# Nanobody design against an Actinomycetes carrier domain-containing protein

The target is a carrier domain-containing protein from Actinomycetes.

Target sequence: MSDDVISTVTGIVAGEFGLPAADIGPDVDLGSLEGADSVKVLRAVAKIERTYDIELEDDQVFGLKTVRDAATLVVATLAEKEPSGGGR

Starting nanobody (VHH), numbered sequentially rather than by an antibody scheme: QVQLVESGGGLVQPGGSLRLSCAASGFFFMIRTMTWVRQAPGKGPEWIATIDFEGDIAYDDSTKGRFTISRDNAKNTLYLQMTSLKPEDTALYYCAKPVRNGGDLRSLDFSYRGPGTQVTVSS

In silico complex, binder last:
Amino acid sequence: MSDDVISTVTGIVAGEFGLPAADIGPDVDLGSLEGADSVKVLRAVAKIERTYDIELEDDQVFGLKTVRDAATLVVATLAEKEPSGGGR
Amino acid sequence: QVQLVESGGGLVQPGGSLRLSCAASGFFFMIRTMTWVRQAPGKGPEWIATIDFEGDIAYDDSTKGRFTISRDNAKNTLYLQMTSLKPEDTALYYCAKPVRNGGDLRSLDFSYRGPGTQVTVSS
């Protein structure tokens, strides 16, 4: 469903990790990737936030393990930002 | 809990310089956009400068060239170096964390702000 978001997030993570996007499957544990460290993950998160004009909570960021996790969180956060059907 | 604590203000003569600091804690400072704002008595808040997590900077035109924003991520500290100060620079200066990491760098929509440090430029 969110293939565009998964593709975009994959590209951002790939750029921060210095890996080809094709090497990063959506369900791959980011901590298992070559050269993984928390700074690269945090920088990727910041770029994701800028790309979608959102802010993820620190505890949500701490819990991210995969690209799919991040994409799911992006979609959920965007839905909160634009409550088109219920401004209540 | 997020805390922002400014320091470095004071009384200075016209033409003088001051360096303001903003000590941050309770959030991932290194990945957050940070902003300096000032507010003079009887006026609304005035955006001064913003620095994002990649070091990209925007300045208000009125202080550009005299004020320099910077950050030290190792110390979780934001700075504002002010030079060639004028009486019209008299204000409460505070740092703030914008609601969003991206978007409008001139935004005055903040998640958190500090109590501020007073800068008074007078003979």
């Amino acid at each position: 469903m969110s293939d565009d978001v998964i593709s975009t997030v994959t590209g951002i993570v790939a750029g921060e990790f210095g890996l080809p996007a094709a090497d990063i499957g959506p369900d791959v544990d980011l901590g298992s990737l070559e050269g993984a460290d928390s700074v690269k993950v945090l920088r990727a998160v910041a770029k994701i936030e800028r790309t979608y004009d959102i802010e993820l909570e620190d505890d949500q960021v701490f819990g991210l393990k995969t690209v799919r996790d991040a994409a799911t969180l992006v979609v959920a956060t965007l839905a909160e930002k634009e409550p088109s059907g219920g401004g209540r | 809990q997020v805390q922002l604590v400014e320091s470095g203000g004071g009384l200075v003569q016209p033409g003088g310089s001051l360096r303001l600091s903003c000590a941050a804690s309770g959030f991932f400072f290194m990945i957050r956009t940070m902003t300096w704002v000032r507010q003079a008595p009887g006026k609304g808040p005035e955006w001064i400068a913003t620095i994002d997590f990649e070091g990209d900077i925007a300045y208000d035109d009125s202080t550009k060239g005299r004020f320099t924003i910077s950050r030290d991520n190792a110390k979780n500290t934001l700075y504002l170096q002010m030079t060639s100060l004028k009486p019209e620079d008299t204000a409460l200066y505070y740092c703030a964390k914008p609601v969003r990491n991206g978007g409008d760098l001139r935004s005055l929509d903040f998640s958190y702000r500090g109590p501020g440090t007073q800068v008074t430029v007078s003979s």

All structures and binding outcomes described here come from computation, and none has been measured.

Step 1. The swap is p.Phe28Ile in the binder's CDR1, where Phe28 rests against target Leu42 and Asp58. The variant is predicted to bind more tightly and becomes the best design so far. Ile28 keeps both contacts, also reaches target Val61 and Phe62, and makes a backbone hydrogen bond to Asp58. The compact, branched side chain probably fits this largely hydrophobic patch better than a flat ring.

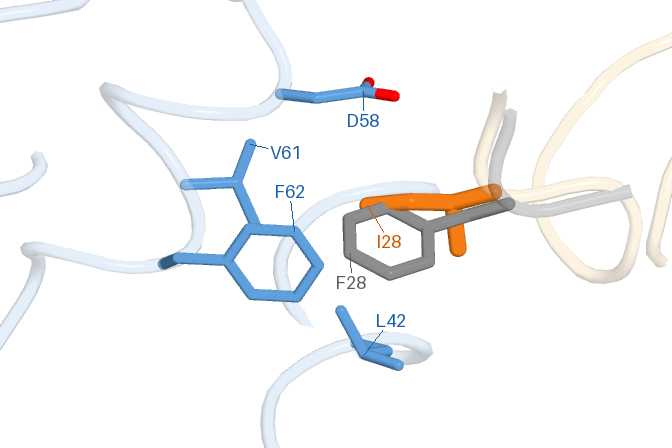
The p.Phe28Ile swap, with the old side chain in gray, the new one in orange, and target Leu42, Asp58, Val61 and Phe62 in blue. Here and below, any dashes link polar atoms that lie close in one sampled model; the text counts only contacts that most of the models share.

Step 2. The swaps are p.Ile28Asn + p.Phe53Tyr + p.Val99Lys. Binder Ile28 occupies the hydrophobic patch, Phe53 in CDR2 lies on target Ala46, Lys47 and Arg50, and Val99 in CDR3 grazes target Glu55. The result is a large predicted loss. The model cannot place the variant reliably, so its contacts are unknown. A polar amide in the hydrophobic patch is a plausible cause, though Tyr53 may also contribute.

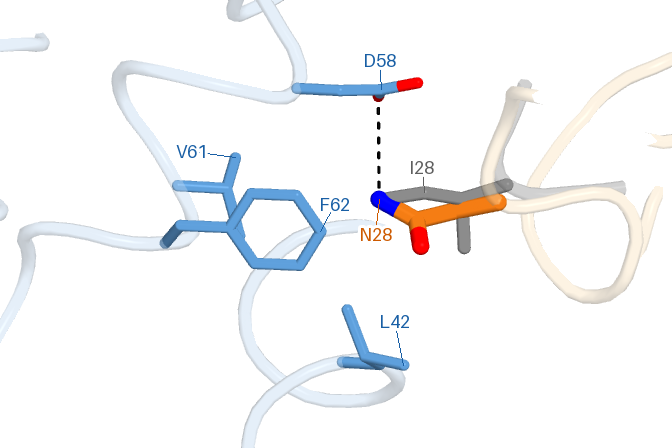
The p.Ile28Asn swap beside target Leu42, Asp58, Val61 and Phe62.

Step 3. CDR3 receives p.Val99Lys + p.Arg100Gly + p.Gly102Ser. In the best design so far, Arg100 lies against the similarly charged target Lys81, while Val99 brushes target Glu55 and Gly102 brushes target Arg50 and Asp53. Predicted binding is about the same, and the swaps are not kept. New backbone hydrogen bonds join Gly100 to target Glu55 and binder Asn101 to target Arg50, but binder Arg32 loses its salt bridge to Glu55. These changes may offset one another.

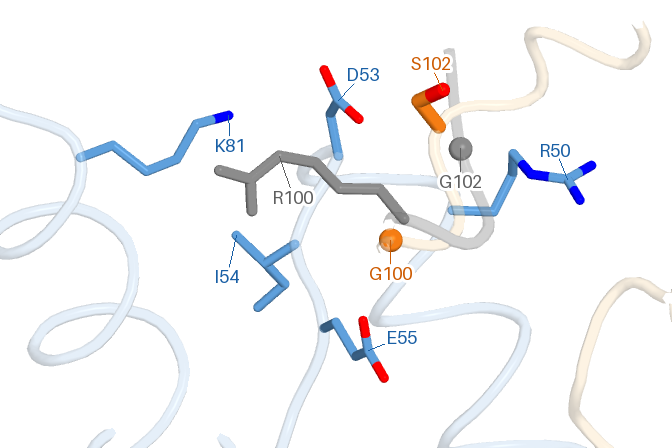
The p.Arg100Gly and p.Gly102Ser swaps with target Arg50, Asp53, Ile54, Glu55 and Lys81.

Step 4. This step tries p.Phe27Tyr + p.Phe53Trp + p.Asn101Leu. Binder Phe27 just reaches target Asp58, Phe53 covers target Ala46, Lys47 and Arg50, and Asn101 hydrogen-bonds to target Glu49. The model finds essentially no change, so the best design so far stands. Trp53 holds Ala46 and Lys47 but not Arg50, Leu101 has no lasting contact, and Tyr27 stays peripheral. Position 53 appears to tolerate a larger ring, although the contacts do not explain why the lost interactions cost so little.

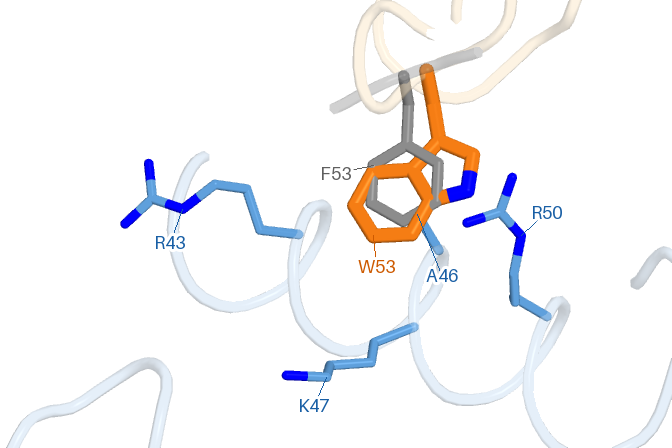
The p.Phe53Trp swap with target Arg43, Ala46, Lys47 and Arg50.

Step 5. The swaps are p.Arg32Glu + p.Glu54Arg + p.Pro98Ser. Binder Arg32 forms salt bridges with target Glu49, Glu55 and Asp58 and a hydrogen bond to the Leu56 backbone. Binder Glu54 pairs with target Arg43, Lys47 and Arg50, and Pro98 skims target Glu55. By the model, the variant is far less likely to bind, and no dependable bound structure emerges. Both charge reversals would set a side chain against a cluster of its own charge, so repulsion is the likely reason, though their effects cannot be separated.

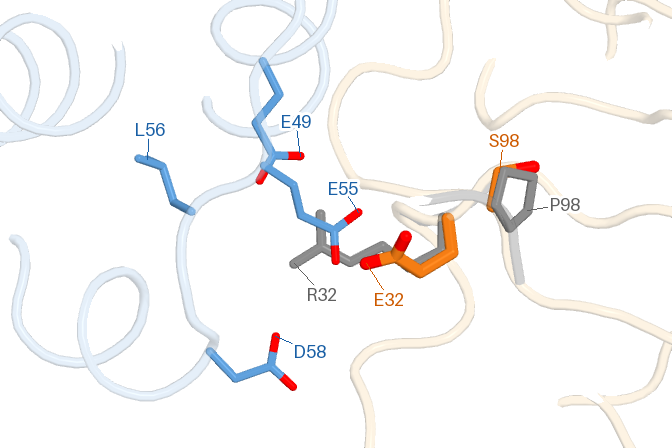
The p.Arg32Glu and p.Pro98Ser swaps, overlaid on the earlier design's pose, with target Glu49, Glu55, Leu56 and Asp58.

Step 6. The binder takes p.Gly26Lys + p.Phe27Trp + p.Asn101Asp. Gly26 and Phe27 have only glancing contact with target Asp58, whereas Asn101 hydrogen-bonds to target Glu49. The combination is computed to be unfavorable. Lys26 and Trp27 remain at the margin, and Asp101 loses the hydrogen bond and only grazes target Glu55. A carboxylate lacks the amide's hydrogen bond donor and probably suits this acidic area poorly. Since Leu101 also loses that bond in step 4 with no net penalty, the added charge or the CDR1 swaps are likelier causes than the missing bond alone.

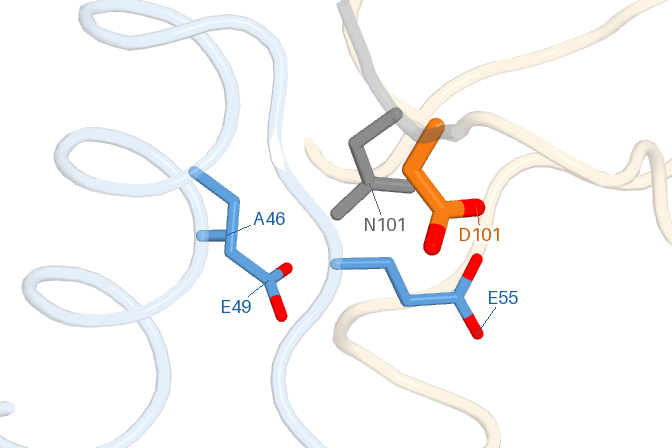
The p.Asn101Asp swap near target Ala46, Glu49 and Glu55.

Step 7. The swaps are p.Phe27Asn + p.Lys97Arg + p.Arg100His. Binder Phe27 borders target Asp58, Lys97 forms a salt bridge with target Glu55, and Arg100 sits against target Lys81. The variant is predicted to bind much more weakly, and its position on the target is uncertain. Arg97 preserves the charge, but its broader tip may not fit where lysine does, or losing the Phe27 ring may unsettle CDR1. The contacts do not decide the matter.

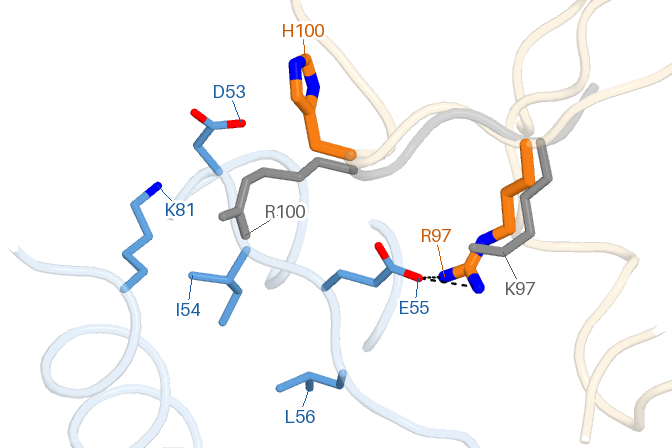
The p.Arg100His and p.Lys97Arg swaps with target Asp53, Ile54, Glu55, Leu56 and Lys81.

Step 8. This step combines p.Arg32Asn + p.Phe53Gln + p.Val99His. Binder Arg32 bridges target Glu49, Glu55 and Asp58, Phe53 lies along the target helix around Ala46, and Val99 is at the edge of target Glu55. A large predicted loss follows, with no trustworthy arrangement of the complex. Asparagine is too short and uncharged to replace the arginine's salt bridges, and glutamine lacks the ring's broad nonpolar face. Either change could account for the result.

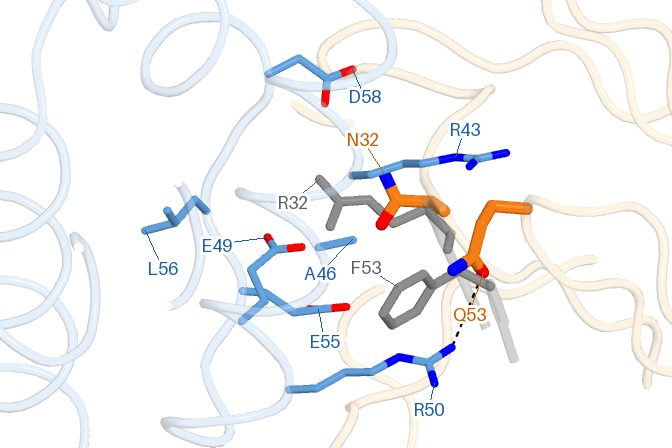
The p.Arg32Asn and p.Phe53Gln swaps with target Arg43, Ala46, Glu49, Arg50, Glu55, Leu56 and Asp58.

Step 9. The swaps are p.Ile57Thr + p.Pro98Leu + p.Arg100Gly. Binder Ile57 has no consistent target contact, Pro98 skims target Glu55, and Arg100 lies against target Lys81. The set is computed to be favorable, and all three are carried forward. Thr57 and Leu98 add no contacts, but backbone hydrogen bonds again link Gly100 to target Glu55 and binder Asn101 to target Arg50. Glycine plausibly relieves charge repulsion and lets the loop settle closer. Unlike in step 3, binder Arg32 keeps its salt bridge to Glu55, though no single swap can be credited.

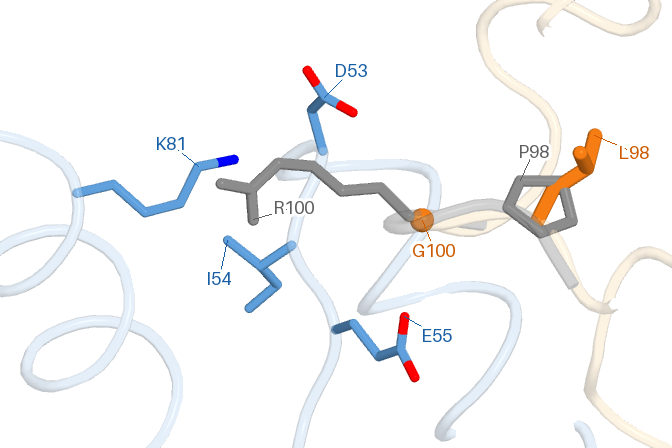
The p.Arg100Gly and p.Pro98Leu swaps with target Asp53, Ile54, Glu55 and Lys81.

Step 10. The binder takes p.Phe53Tyr + p.Glu54Gln + p.Gly100Tyr. Phe53 rests on target Ala46, Lys47 and Arg50, Glu54 now pairs only with Arg50, and the Gly100 backbone bonds to target Glu55. Binding is predicted to be far weaker, and the model settles on no clear placement. Gln54 cannot form the salt bridge, and Tyr100 may crowd the loop. Tyr53 also appears in the large predicted loss of step 2, but neither step isolates it.

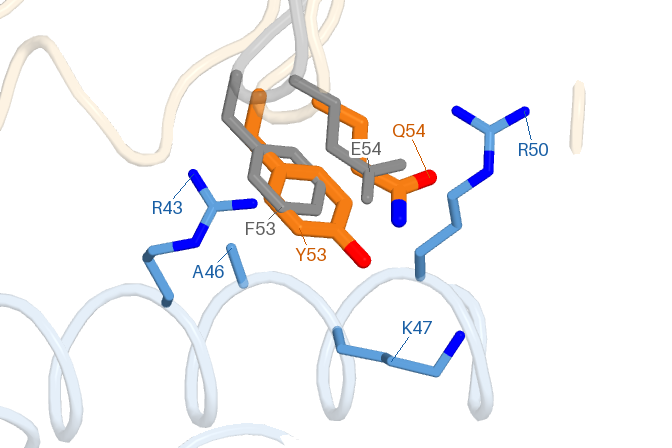
The p.Phe53Tyr and p.Glu54Gln swaps facing target Arg43, Ala46, Lys47 and Arg50.

Step 11. The swaps are p.Met30Val + p.Phe53Glu + p.Leu98Lys. Binder Met30 leans on target Leu42, Phe53 covers target Ala46, Lys47 and Arg50, and Leu98 lightly touches target Glu55. This variant is much less likely to bind, by the model, and yields no reliable contacts. Although Glu53 would complement the nearby positive charges, the site may need a ring over Ala46 and the aliphatic stems of Lys47 and Arg50. The shorter Val30 or charged Lys98 could add to the cost.

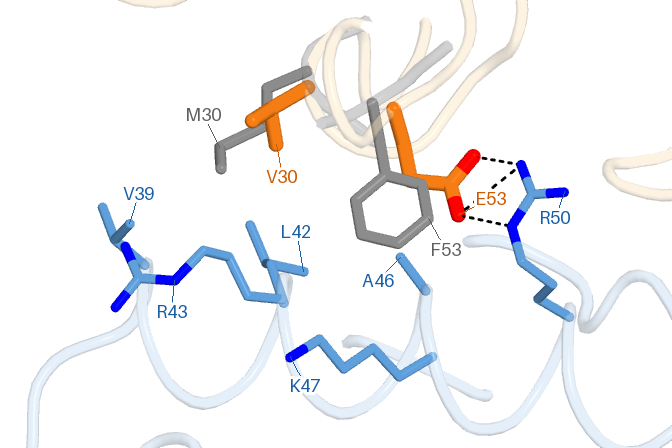
The p.Phe53Glu and p.Met30Val swaps with target Val39, Leu42, Arg43, Ala46, Lys47 and Arg50.

Step 12. This step tries p.Ile31Leu + p.Leu98Thr + p.Gly102Glu. Binder Ile31 sits on target Leu42 and Ala46, while Leu98 and Gly102 graze target Glu55 and Arg50, respectively. The outcome is a predicted loss. Leu31 adds contacts with target Val45 and Val61, but Glu102 presses against the acidic target Asp53, and binder Asn101 loses its backbone bond to Arg50. Repulsion at CDR3 may outweigh any benefit from the extra packing.

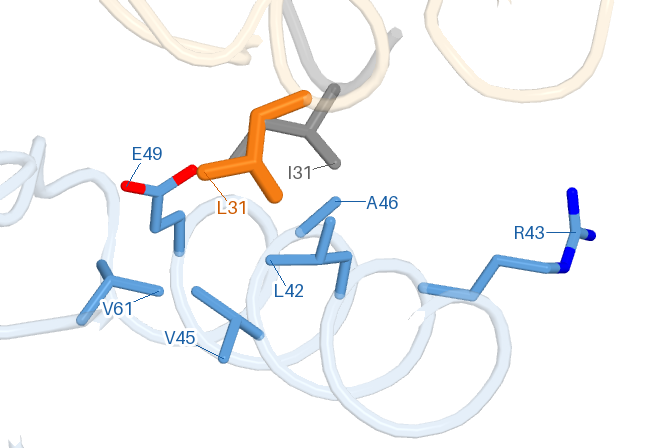
The p.Ile31Leu swap among target Leu42, Arg43, Val45, Ala46, Glu49 and Val61.

Step 13. The single swap p.Ser111Asp alters a CDR3 residue with no regular target contact. Predicted binding is about level, and the swap is not kept. Asp111 comes near the like-charged target Glu55, while binder Asn101 gains packing against target Glu49. The two effects may cancel, or both may be small.

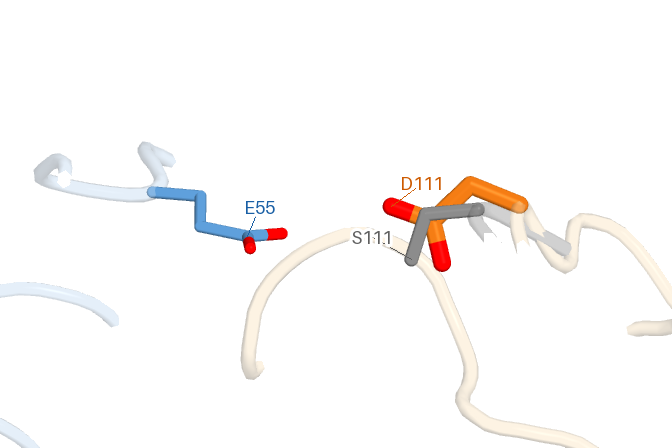
The p.Ser111Asp swap and target Glu55.

Step 14. CDR3 receives p.Leu98Pro + p.Gly102Ser + p.Gly103Arg. Leu98 brushes target Glu55, Gly102 brushes target Arg50, and Gly103 has no stable contact. The set is computed to be neutral and is left behind. Pro98 makes no steady contact, Ser102 grazes target Asp53, and Arg103 lies against Arg50, to which binder Asn101 loses its backbone bond. The added packing may compensate for that loss and for the neighboring positive charges.

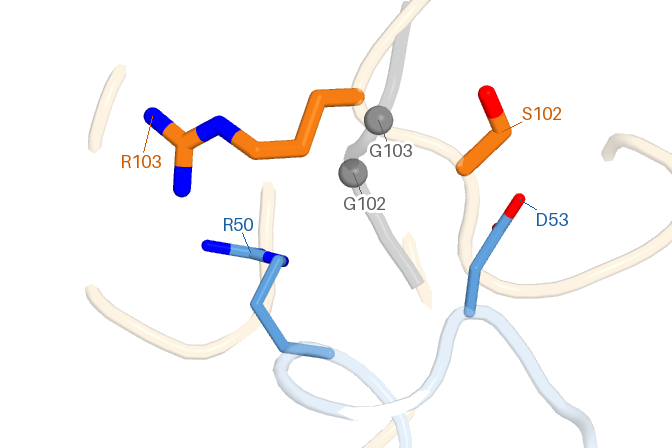
The p.Gly103Arg and p.Gly102Ser swaps with target Arg50 and Asp53.

Step 15. The swap p.Ile28Phe restores the starting residue where Ile28 contacts target Leu42, Asp58, Val61 and Phe62. The variant is predicted to bind far more weakly, so Ile28 stays. Phe28 retains the backbone hydrogen bond and most contacts but misses Phe62. Elsewhere, binder Met30 gains contact with target Val39, and binder Arg32 stops packing against target Glu55. Together with step 1, this isolates a predicted preference for isoleucine, probably a matter of shape, since the hydrogen bond survives.

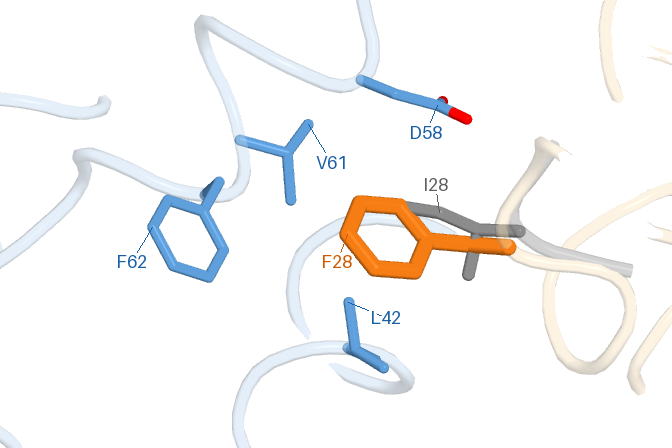
The p.Ile28Phe swap beside target Leu42, Asp58, Val61 and Phe62.

Step 16. The swaps are p.Val99Lys + p.Gly102Ser + p.Phe110Tyr. Binder Val99 and Gly102 lightly touch target Glu55 and Arg50, respectively, and Phe110 has no persistent contact. The result is a predicted gain, and all three are kept. Lys99 still only grazes Glu55, Ser102 skims target Arg50 and Asp53, Tyr110 stays off the interface, and binder Asn101 gains packing against target Glu49. Lysine may suit the acidic surroundings, but these modest changes do not fully explain the gain, and Lys99 and Ser102 also occur in the neutral step 3.

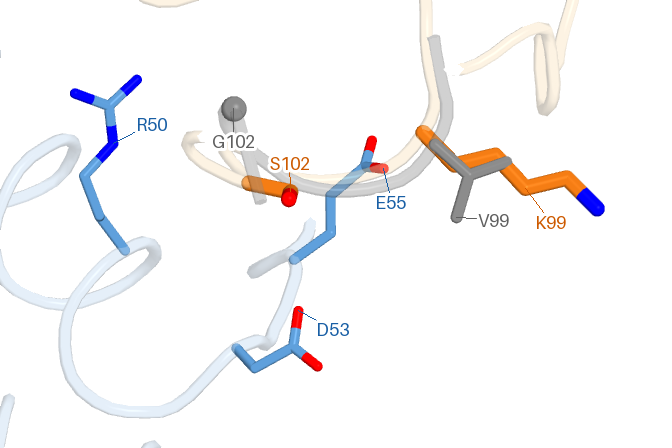
The p.Gly102Ser and p.Val99Lys swaps with target Arg50, Asp53 and Glu55.

The best design overall comes from step 16 and carries p.Phe28Ile + p.Ile57Thr + p.Pro98Leu + p.Val99Lys + p.Arg100Gly + p.Gly102Ser + p.Phe110Tyr. It is predicted to bind far more tightly than the starting nanobody, with moderate confidence in the modelled interface.

Final sequence: QVQLVESGGGLVQPGGSLRLSCAASGFIFMIRTMTWVRQAPGKGPEWIATIDFEGDTAYDDSTKGRFTISRDNAKNTLYLQMTSLKPEDTALYYCAKLKGNSGDLRSLDYSYRGPGTQVTVSS

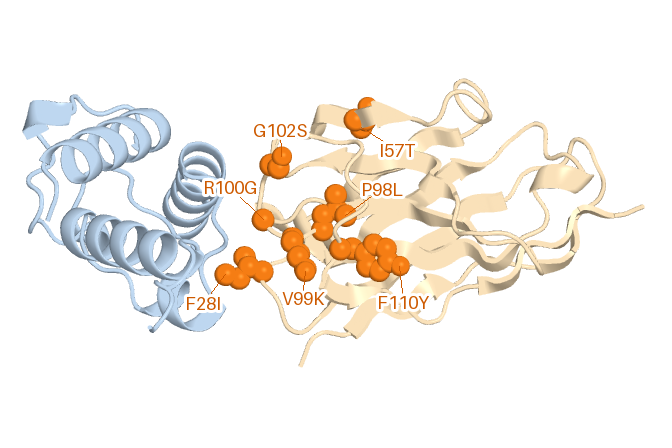
The whole final complex, with the target in pale blue, the binder in pale orange, and side chains that differ from the start as orange spheres.

Against this target, the predictions favor nonpolar CDR1 side chains over the helical surface around target Leu42, Val61 and Phe62. Binder Ile28 has the clearest support, from single swaps in both directions, and Met30 and Ile31 extend the packing. At binder position 53 they favor a large hydrophobic ring over target Ala46 and Lys47, with phenylalanine retained and tryptophan apparently tolerated.

Around that packing, the predictions favor complementary charges. Binder Arg32 pairs with target Glu49 and Asp58, binder Lys97 with target Glu55, and binder Asp52 and Glu54 with target Arg50. In CDR3 they favor glycine at 100, whose backbone bonds to target Glu55, next to an uncharged residue such as Asn101, which bonds to target Glu49 and Arg50.

The predictions argue against phenylalanine at binder position 28. Less certainly, because the evidence comes from combined swaps, they also disfavor asparagine at 28, reversed or removed charges at 32 and 54, glutamine, glutamate or tyrosine at 53, and acidic side chains at 101 and 102.